Substitutions in a nanobody directed at a cyanobacterial VbhA domain protein

The target was an antitoxin VbhA domain-containing protein from Cyanobacteriota.

Target sequence: MNRIRDVVQKALATGYLTVEAENQLRQLLTTRYDLEDFNAFMALQEAAMTGKVKQESRERCGIK

Starting nanobody (the binder), numbered sequentially along the chain: QVQLQESGGGLVQPGGSLRLSCAASGTMFNNLYMGWYRQAPGKERELVASIIFLILPEYAESVEGRFTISRDNVKNTLYLQMNSLKPEDTAMYYCRDDSSNSWGQGTQVTVSS

Co-folded model of the target and the binder:
Amino acid sequence: MNRIRDVVQKALATGYLTVEAENQLRQLLTTRYDLEDFNAFMALQEAAMTGKVKQESRERCGIK
Amino acid sequence: QVQLQESGGGLVQPGGSLRLSCAASGTMFNNLYMGWYRQAPGKERELVASIIFLILPEYAESVEGRFTISRDNVKNTLYLQMNSLKPEDTAMYYCRDDSSNSWGQGTQVTVSS
């Protein structure tokens, strides 16, 4: 099973956060996570908010 | 561990708007994944909207385009802006912190002419 840091690292490297990856993050966040995983998620959030990572879910919602 | 307090419910006419608030007592570290659920009389509790911190919102199909989930990380408060309310939106609305599996007490929303 991927860790939060693993999901984040892939999204940062590709510049793209898939719906599958979002669902993985939701699942992983239902359990305890350590400081490293927390910091990884914060990096993903900053990248998404600054446009360095595109979110598949936002692209689909924009079509509606 | 995390205490949640909802507010902002009430009686509104169809087409009206309400903004629900959920004050969380936990730290940001413990409150990354939060959401709003609702339960109408005789029905099961259902997801309305969720968000991971400030990004990745998710909405039930029945509310998409009308409701907006957001969060103020300074106030540690989760919001649900509800526009274009319909009678079928009538329910008890609950805040949940999925990271700690914590629930609030609920706030009643009633949409009636």
């Amino acid at each position: 099973m991927n860790r939060i840091r693993d999901v984040v690292q892939k999204a940062l490297a590709t510049g793209y956060l898939t719906v599958e990856a979002e669902n993985q993050l939701r699942q992983l966040l239902t359990t305890r996570y350590d400081l490293e995983d927390f910091n990884a998620f914060m990096a993903l959030q900053e990248a998404a908010m600054t446009g360095k990572v595109k979110q598949e879910s936002r692209e689909r919602c924009g079509i509606k | 561990q995390v205490q949640l307090q909802e507010s902002g419910g009430g009686l509104v006419q169809p087409g009206g708007s309400l903004r629900l608030s959920c004050a969380a007592s936990g730290t940001m570290f413990n409150n990354l994944y939060m959401g709003w659920y609702r339960q109408a009389p005789g029905k099961e509790r259902e997801l309305v909207a969720s968000i991971i911190f400030l990004i990745l919102p998710e909405y039930a199909e029945s509310v998409e385009g009308r409701f907006t989930i957001s969060r103020d990380n300074v106030k540690n408060t989760l919001y649900l802006q509800m526009n274009s309310l319909k009678p079928e939106d009538t329910a008890m609305y609950y805040c949940r912190d999925d990271s700690s599996n914590s629930w609030g007490q609920g706030t009643q929303v009633t949409v009636s002419s």

All structures and effects on binding reported here were predicted by computation, and none was measured.

Mutant 1. Ile55Val + Glu58Asp shortened two side chains in the binder's CDR2. Neither original residue had assignable contacts, because the starting design could not be placed reliably on the target. The pair was predicted to compromise affinity. The mutant's placement was equally uncertain, so no contact explained the difference, and the starting design remained the incumbent, the best design so far.

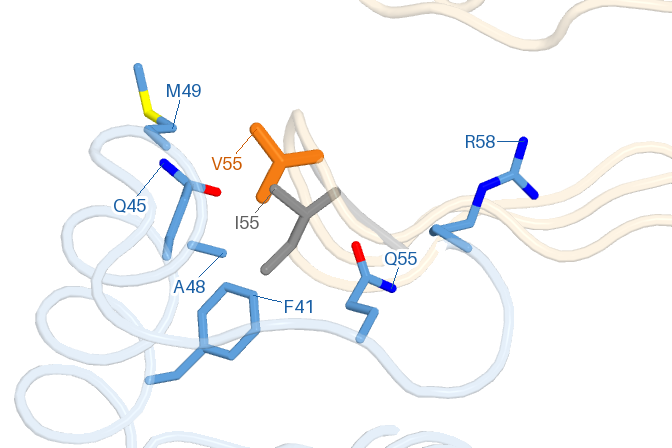
Ile55Val near target Phe41, Gln45 and Met49, with the old side chain gray, the new one orange and target residues blue. In every panel, a dashed line is a polar contact in that particular model; the text goes by what most predictions agree on, which may be fewer bonds.

Mutant 2. Tyr33Leu + Leu54Val removed an aromatic ring from the binder's CDR1 and trimmed an aliphatic side chain in CDR2, again at positions without known partners. The target was expected to be bound about as well as by the incumbent, which was retained. With no dependable binding mode for either design, the result said little about these positions.

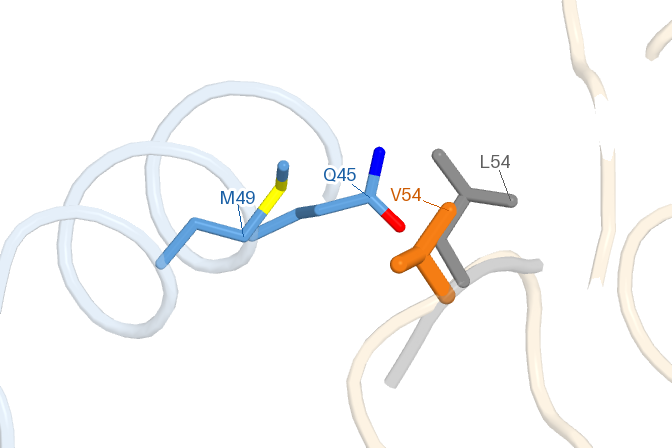
Leu54Val shown with target Gln45 and Met49.

Mutant 3. Ile52Val + Glu58Asp shortened two CDR2 residues whose contacts were still undefined. With these substitutions introduced, predicted affinity rose, and the mutant became the incumbent. A defined complex emerged in which binder Val52 rested against target Leu29 and binder Asp58 against target Arg26. The smaller valine may have fitted the hydrophobic helix surface more easily. Glu58Asp had also been in mutant 1, which pointed toward Val52, but neither substitution was tested alone.

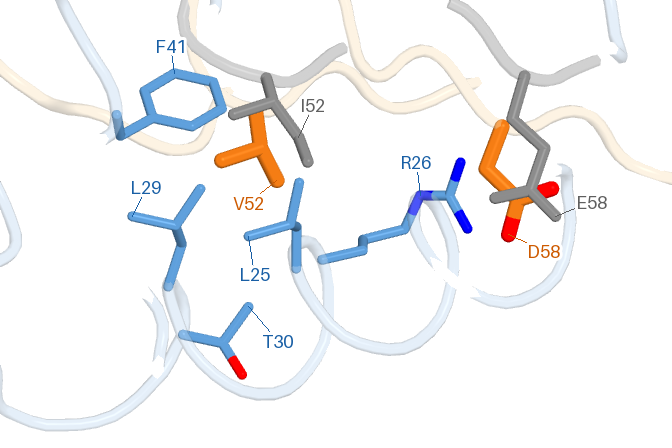
Ile52Val + Glu58Asp shown with target Leu25, Arg26, Leu29, Thr30 and Phe41.

Mutant 4. Tyr33His placed a smaller, more polar ring at a CDR1 position where the binder's tyrosine had lain against target Thr30. The predicted effect on affinity was detrimental, and the tyrosine was kept. The histidine touched target Leu29 and Thr30 and hydrogen-bonded to the Leu29 backbone. Added contacts thus did not ensure improvement, possibly because the new bond did not repay the cost of burying a polar ring.

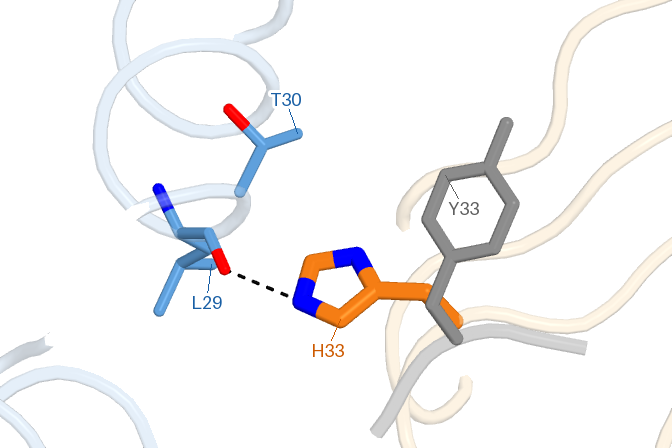
Binder Tyr33His shown with target Leu29 and Thr30.

Mutant 5. Phe29Arg introduced a positive charge into CDR1, replacing a binder residue that had no persistent contact with the target. The substitution was predicted to leave affinity about the same and was not adopted. The arginine also failed to engage the target, which probably explained why so large a chemical change mattered so little in this complex.

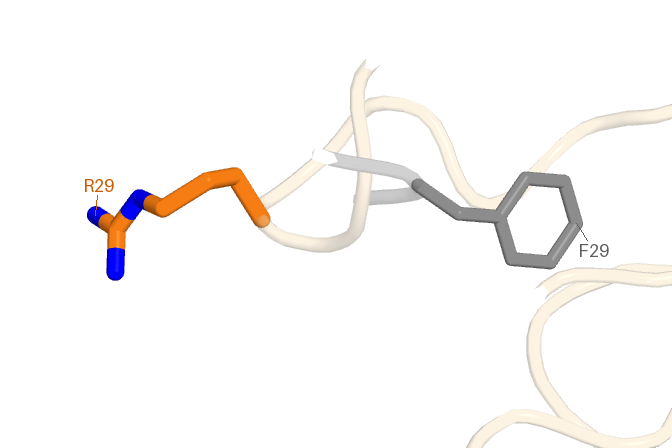
Phe29Arg, with the old binder superimposed on the new pose and no target residue near enough to be drawn.

Mutant 6. Phe53Gly removed a CDR2 side chain that had contacted target Leu29, Phe38, Phe41 and Met42. Following this substitution, the target was expected to be bound better than by the incumbent, which the mutant replaced. Gly53 only grazed target Phe41 and Gln45, but other binder residues gained partners: Leu32 met target Phe38, Val52 met target Phe41, and the Leu54 backbone hydrogen-bonded to target Arg58. Despite its own hydrophobic contacts, the ring had probably held the neighboring residues away from the surface.

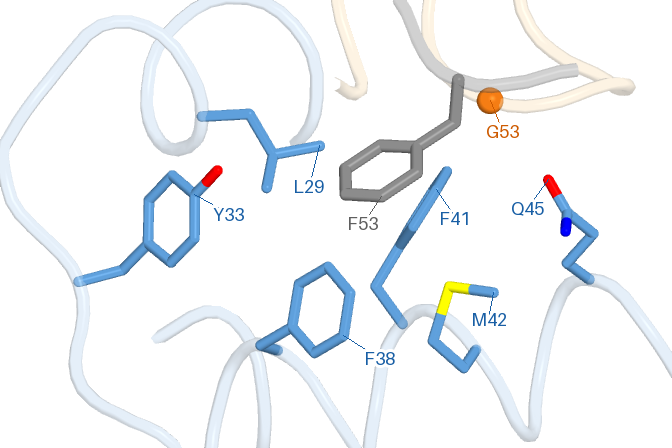
Phe53Gly shown with target Leu29, Phe38, Phe41, Met42 and Gln45.

Mutant 7. Gly53Met + Ile55Ser restored a side chain at binder position 53 and made position 55 small and polar. Gly53 had lightly touched target Phe41 and Gln45, while Ile55 had covered target Phe41, Gln45, Ala48 and Met49 and formed a backbone hydrogen bond to Gln55. Predicted affinity fell sharply, and the pair was discarded. The binder could no longer be placed reliably. Crowding at 53, lost hydrophobic cover at 55, or both could have been responsible.

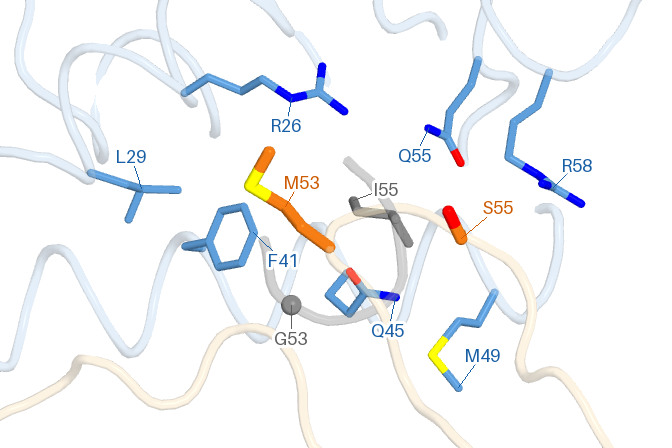
Gly53Met + Ile55Ser shown with target Leu29, Phe41, Gln45, Met49 and Gln55.

Mutant 8. Phe29Arg + Leu56Ile combined the earlier CDR1 substitution with a change of branching in CDR2. Binder Phe29 had still lacked a steady partner, and Leu56 had contacted target Glu22, Arg26 and Phe41. The computed effect on affinity was strongly beneficial, and the mutant became the incumbent. Binder Arg29 now lay against target Leu35 and Phe38 and hydrogen-bonded to target Tyr33 through both backbone and side chain. Ile56 kept Glu22 and Phe41 but released Arg26.

The surrounding interface also shifted. Binder Tyr33 moved from target Thr30 to Arg26, binder Leu32 reached target Leu29, and binder Ser99 in CDR3 hydrogen-bonded to the backbone of that leucine. Contacts from binder Leu54 to target Arg58 and from binder Ile55 to target Ala48 were lost. Since Phe29Arg had been neutral in mutant 5, the arginine may have needed Gly53 or Ile56 to reach the target, although its share of the gain could not be isolated.

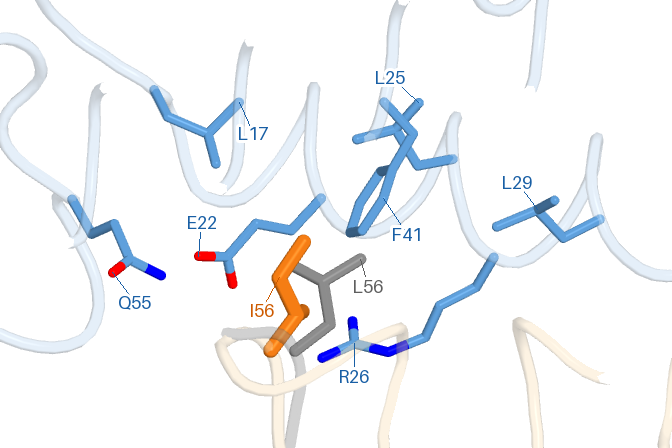
Leu56Ile shown with target Glu22, Leu25, Arg26, Leu29 and Phe41.

Mutant 9. Leu54Ile moved the branch point of a CDR2 residue that had contacted target Gln45 and Met49, with a backbone hydrogen bond to Gln45. The substitution was predicted to weaken binding and was not kept. Ile54 preserved these interactions, while binder Ile55 exchanged target Met49 for Ala48. Branching next to the backbone may have displaced the loop, but the contacts offered no clear explanation.

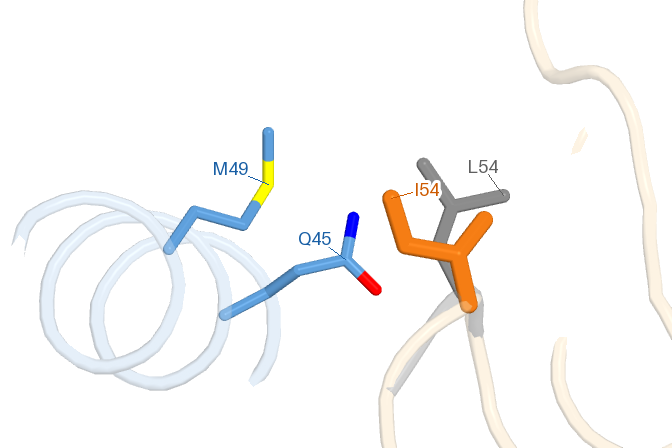
Leu54Ile shown with target Gln45 and Met49.

Mutant 10. Leu32Phe + Ile55His put rings at two aliphatic positions of the binder. Leu32 had nestled among target Leu29, Tyr33, Phe38 and Phe41, with a backbone hydrogen bond to Tyr33. Ile55 had contacted target Phe41, Gln45 and Met49, with backbone hydrogen bonds to Gln55 and Arg58. The target was expected to be bound far worse than by the incumbent, which stood. No reliable complex was obtained. Phenylalanine may have overfilled an enclosed site, or histidine may have been too polar for its largely hydrophobic surroundings.

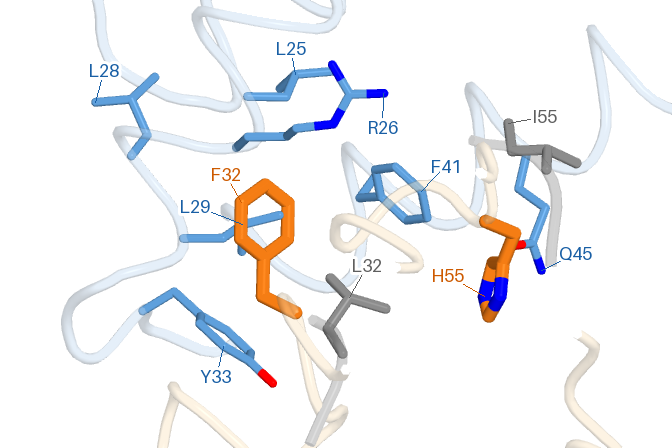
Leu32Phe + Ile55His superimposed on the earlier design's pose, with target Leu29, Tyr33, Phe41 and Gln45.

Mutant 11. Leu54Tyr + Ile56Arg enlarged two CDR2 residues. Binder Leu54 had lain against target Gln45 and Met49, and Ile56 against target Glu22 and Phe41. With the pair introduced, modelled affinity dropped steeply, and the incumbent was retained. The binder's position again became uncertain. Although arginine could in principle have paired with Glu22, its charge beside Phe41 or the tyrosine's bulk may have disrupted the loop's fit.

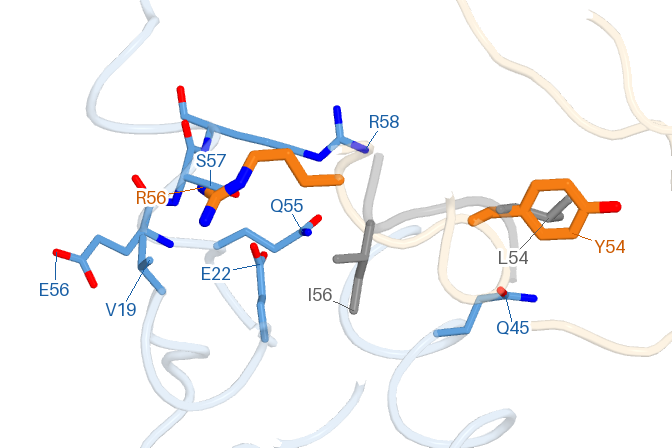
Leu54Tyr + Ile56Arg superimposed on the earlier design's pose, with target Glu22, Gln45, Gln55 and Arg58.

Mutant 12. Arg29Tyr + Ser99Gly altered two binder side chains that had hydrogen-bonded to the target's backbone, Arg29 at Tyr33 and Ser99 at Leu29. The predicted effect on affinity was strongly detrimental, and neither substitution was kept. Binder Tyr29 contacted target Tyr33, Leu35 and Phe38 and retained its backbone hydrogen bond, but both side-chain bonds disappeared, and Gly99 had no lasting contact. Binder Asn31 also lost its backbone bond to target Tyr33. A new contact between binder Met28 and target Met42 apparently could not replace this polar anchoring.

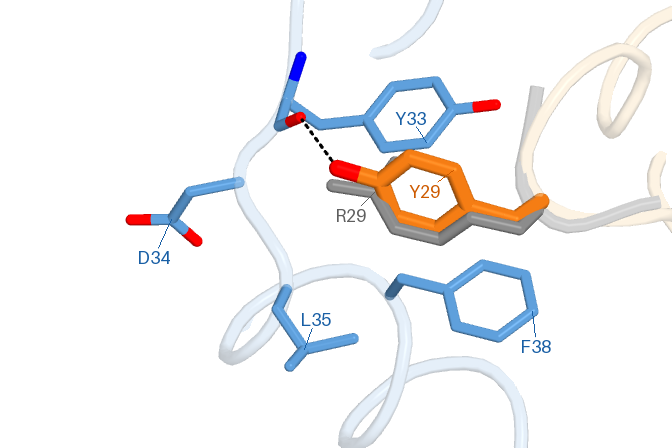
Arg29Tyr shown with target Tyr33, Asp34, Leu35 and Phe38.

Mutant 13. Tyr33Ile + Asp98Glu changed the binder's CDR1 and CDR3. Binder Tyr33 had contacted target Arg26 and Leu29, whereas Asp98 had only brushed target Leu29 and Thr30. The pair was predicted to compromise affinity and was set aside. Ile33 touched Leu29 and Thr30 but not Arg26, and Glu98 had no steady partner. Some nonpolar contacts formed elsewhere, but binder Arg29, Asn31 and Leu32 all lost their backbone hydrogen bonds to target Tyr33, suggesting that CDR1 had slipped.

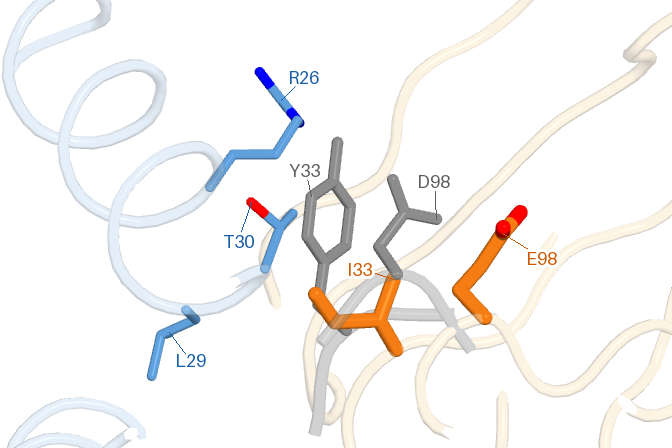
Tyr33Ile + Asp98Glu shown with target Arg26, Leu29 and Thr30.

Mutant 14. Ile55Trp + Pro57Arg brought two large residues into CDR2. Binder Ile55 had contacted target Phe41, Gln45 and Met49 and hydrogen-bonded to Gln55 and Arg58, and the Pro57 backbone had bonded to target Arg26. The target was expected to be bound about as well as by the incumbent, which stayed in place. Trp55 spread across target Leu17, Phe41, Leu44, Gln45, Ala48 and Gln55, but the hydrogen bonds at both positions were lost. Binder Arg57 scarcely reached the like-charged Arg26, and binder Asp58 lost contact with it. Broader hydrophobic burial may have offset these losses.

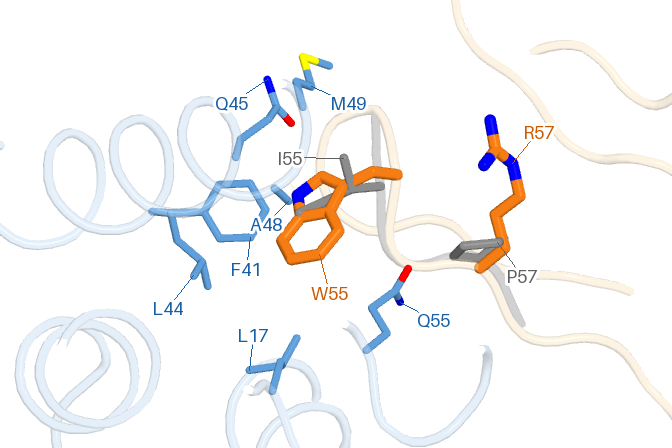
Ile55Trp + Pro57Arg shown with target Leu17, Phe41, Leu44, Gln45, Ala48 and Gln55.

Mutant 15. Tyr33Trp enlarged the binder ring that had rested on target Arg26 and Leu29. With this substitution, predicted affinity fell markedly, and the tyrosine was again kept. Trp33 contacted only target Thr30. Despite new nonpolar contacts elsewhere, binder Asn31 and Leu32 lost their hydrogen bonds to target Tyr33, and binder Ser99 lost its bond to target Leu29. Together with mutants 4 and 13, this suggested that tyrosine's particular shape mattered more than size or hydrophobicity once the binder was seated.

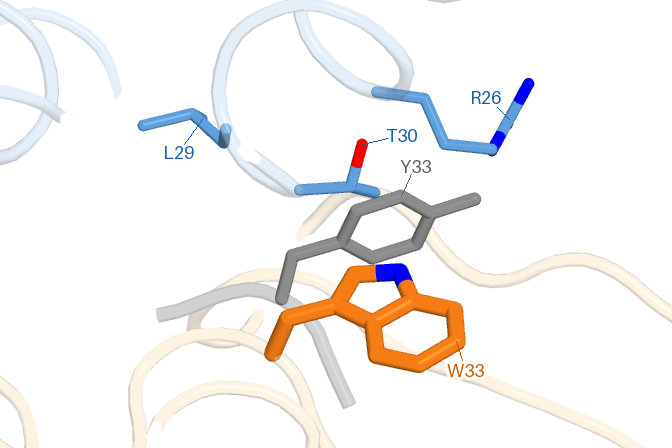
Binder Tyr33Trp shown with target Arg26, Leu29 and Thr30.

Mutant 16. Arg29Ile + Gly53His replaced the binder arginine that had engaged target Tyr33, Leu35 and Phe38, and the glycine that had skimmed target Phe41 and Gln45. The expected effect on affinity was severely detrimental, and the pair was rejected. No dependable binding mode remained. Isoleucine could not supply the arginine's side-chain hydrogen bond, and histidine probably crowded position 53, in keeping with mutants 6 and 7, but the two effects were not separable.

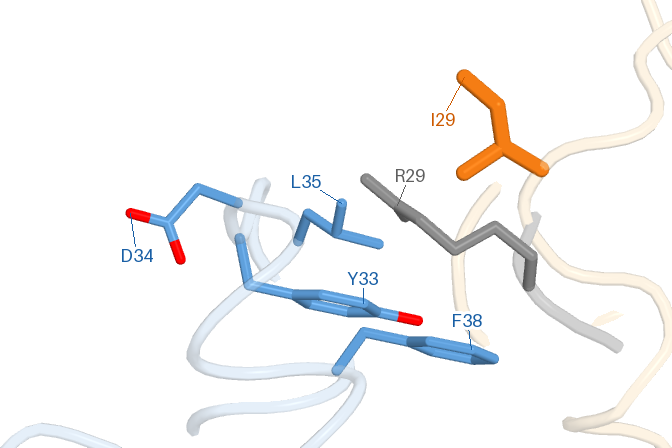
Arg29Ile shown with target Tyr33, Asp34, Leu35 and Phe38.

Mutant 17. Asp58Leu removed a negative charge from a CDR2 residue that had lain against target Arg26. The substitution was predicted to boost affinity, and the mutant became the incumbent. Leu58 contacted the same arginine, so the contact pattern alone did not explain the gain. The aspartate had shown no salt bridge, and leucine may have suited the aliphatic stem of Arg26 at a lower cost in desolvation.

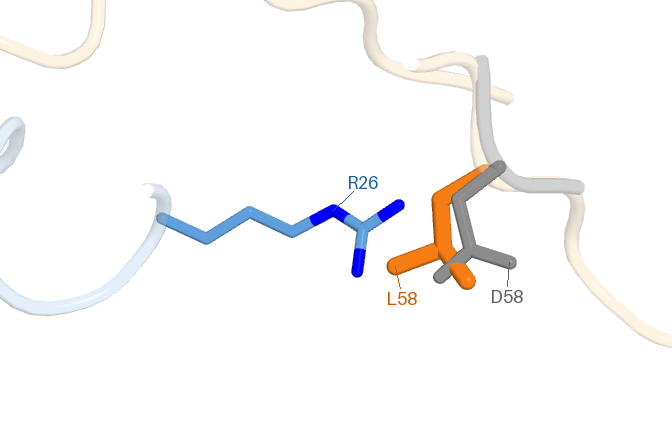
Asp58Leu shown with target Arg26.

Mutant 17 was the best design overall. It differed from the start by Phe29Arg + Ile52Val + Phe53Gly + Leu56Ile + Glu58Leu, had a confidently modelled interface and was predicted to bind far better.

Final sequence: QVQLQESGGGLVQPGGSLRLSCAASGTMRNNLYMGWYRQAPGKERELVASIVGLIIPLYAESVEGRFTISRDNVKNTLYLQMNSLKPEDTAMYYCRDDSSNSWGQGTQVTVSS

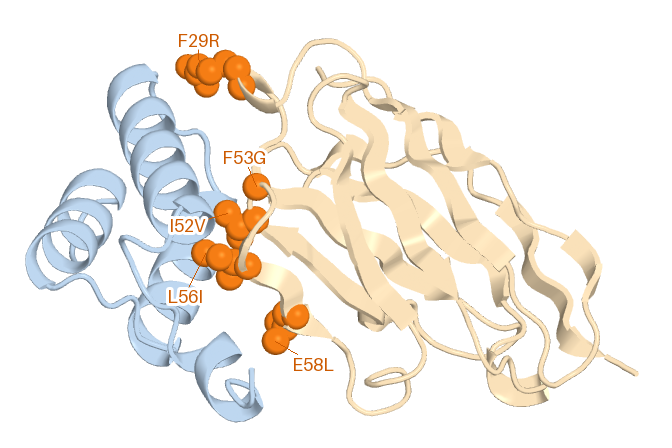
The whole final complex, with the target pale blue, the binder pale orange and side chains that differ from the start as orange spheres.

The predictions favored a binder that covered the target's helical surface around Leu29, Phe38, Phe41, Gln45 and Met49 with aliphatic side chains. Binder Leu32 and Val52 met target Leu29 and Phe41, Leu54 and Ile55 met Gln45 and Met49, and Ile56 met Glu22 and Phe41. Glycine at 53 appeared to let these residues approach. Target Arg26 was best served by binder Tyr33, the Pro57 backbone and a nonpolar residue at 58. At the edges, the predictions favored Arg29 against target Leu35 and Phe38, the Ser99 hydroxyl at the target's Leu29 backbone, and backbone hydrogen bonds from CDR1 to target Tyr33 and from CDR2 to Gln45, Gln55 and Arg58.

The clearest features to avoid were phenylalanine at binder position 53, histidine or tryptophan at 33, and isoleucine at 54. Paired substitutions argued less directly against other side chains at 53, added bulk at 32 or 54, charge at 56, polar residues at 55, and loss of the hydrogen-bonding side chains at 29 and 99. A large hydrophobic residue appeared tolerable at 55, but in general the predictions favored close fit and intact backbone hydrogen bonds over larger side chains.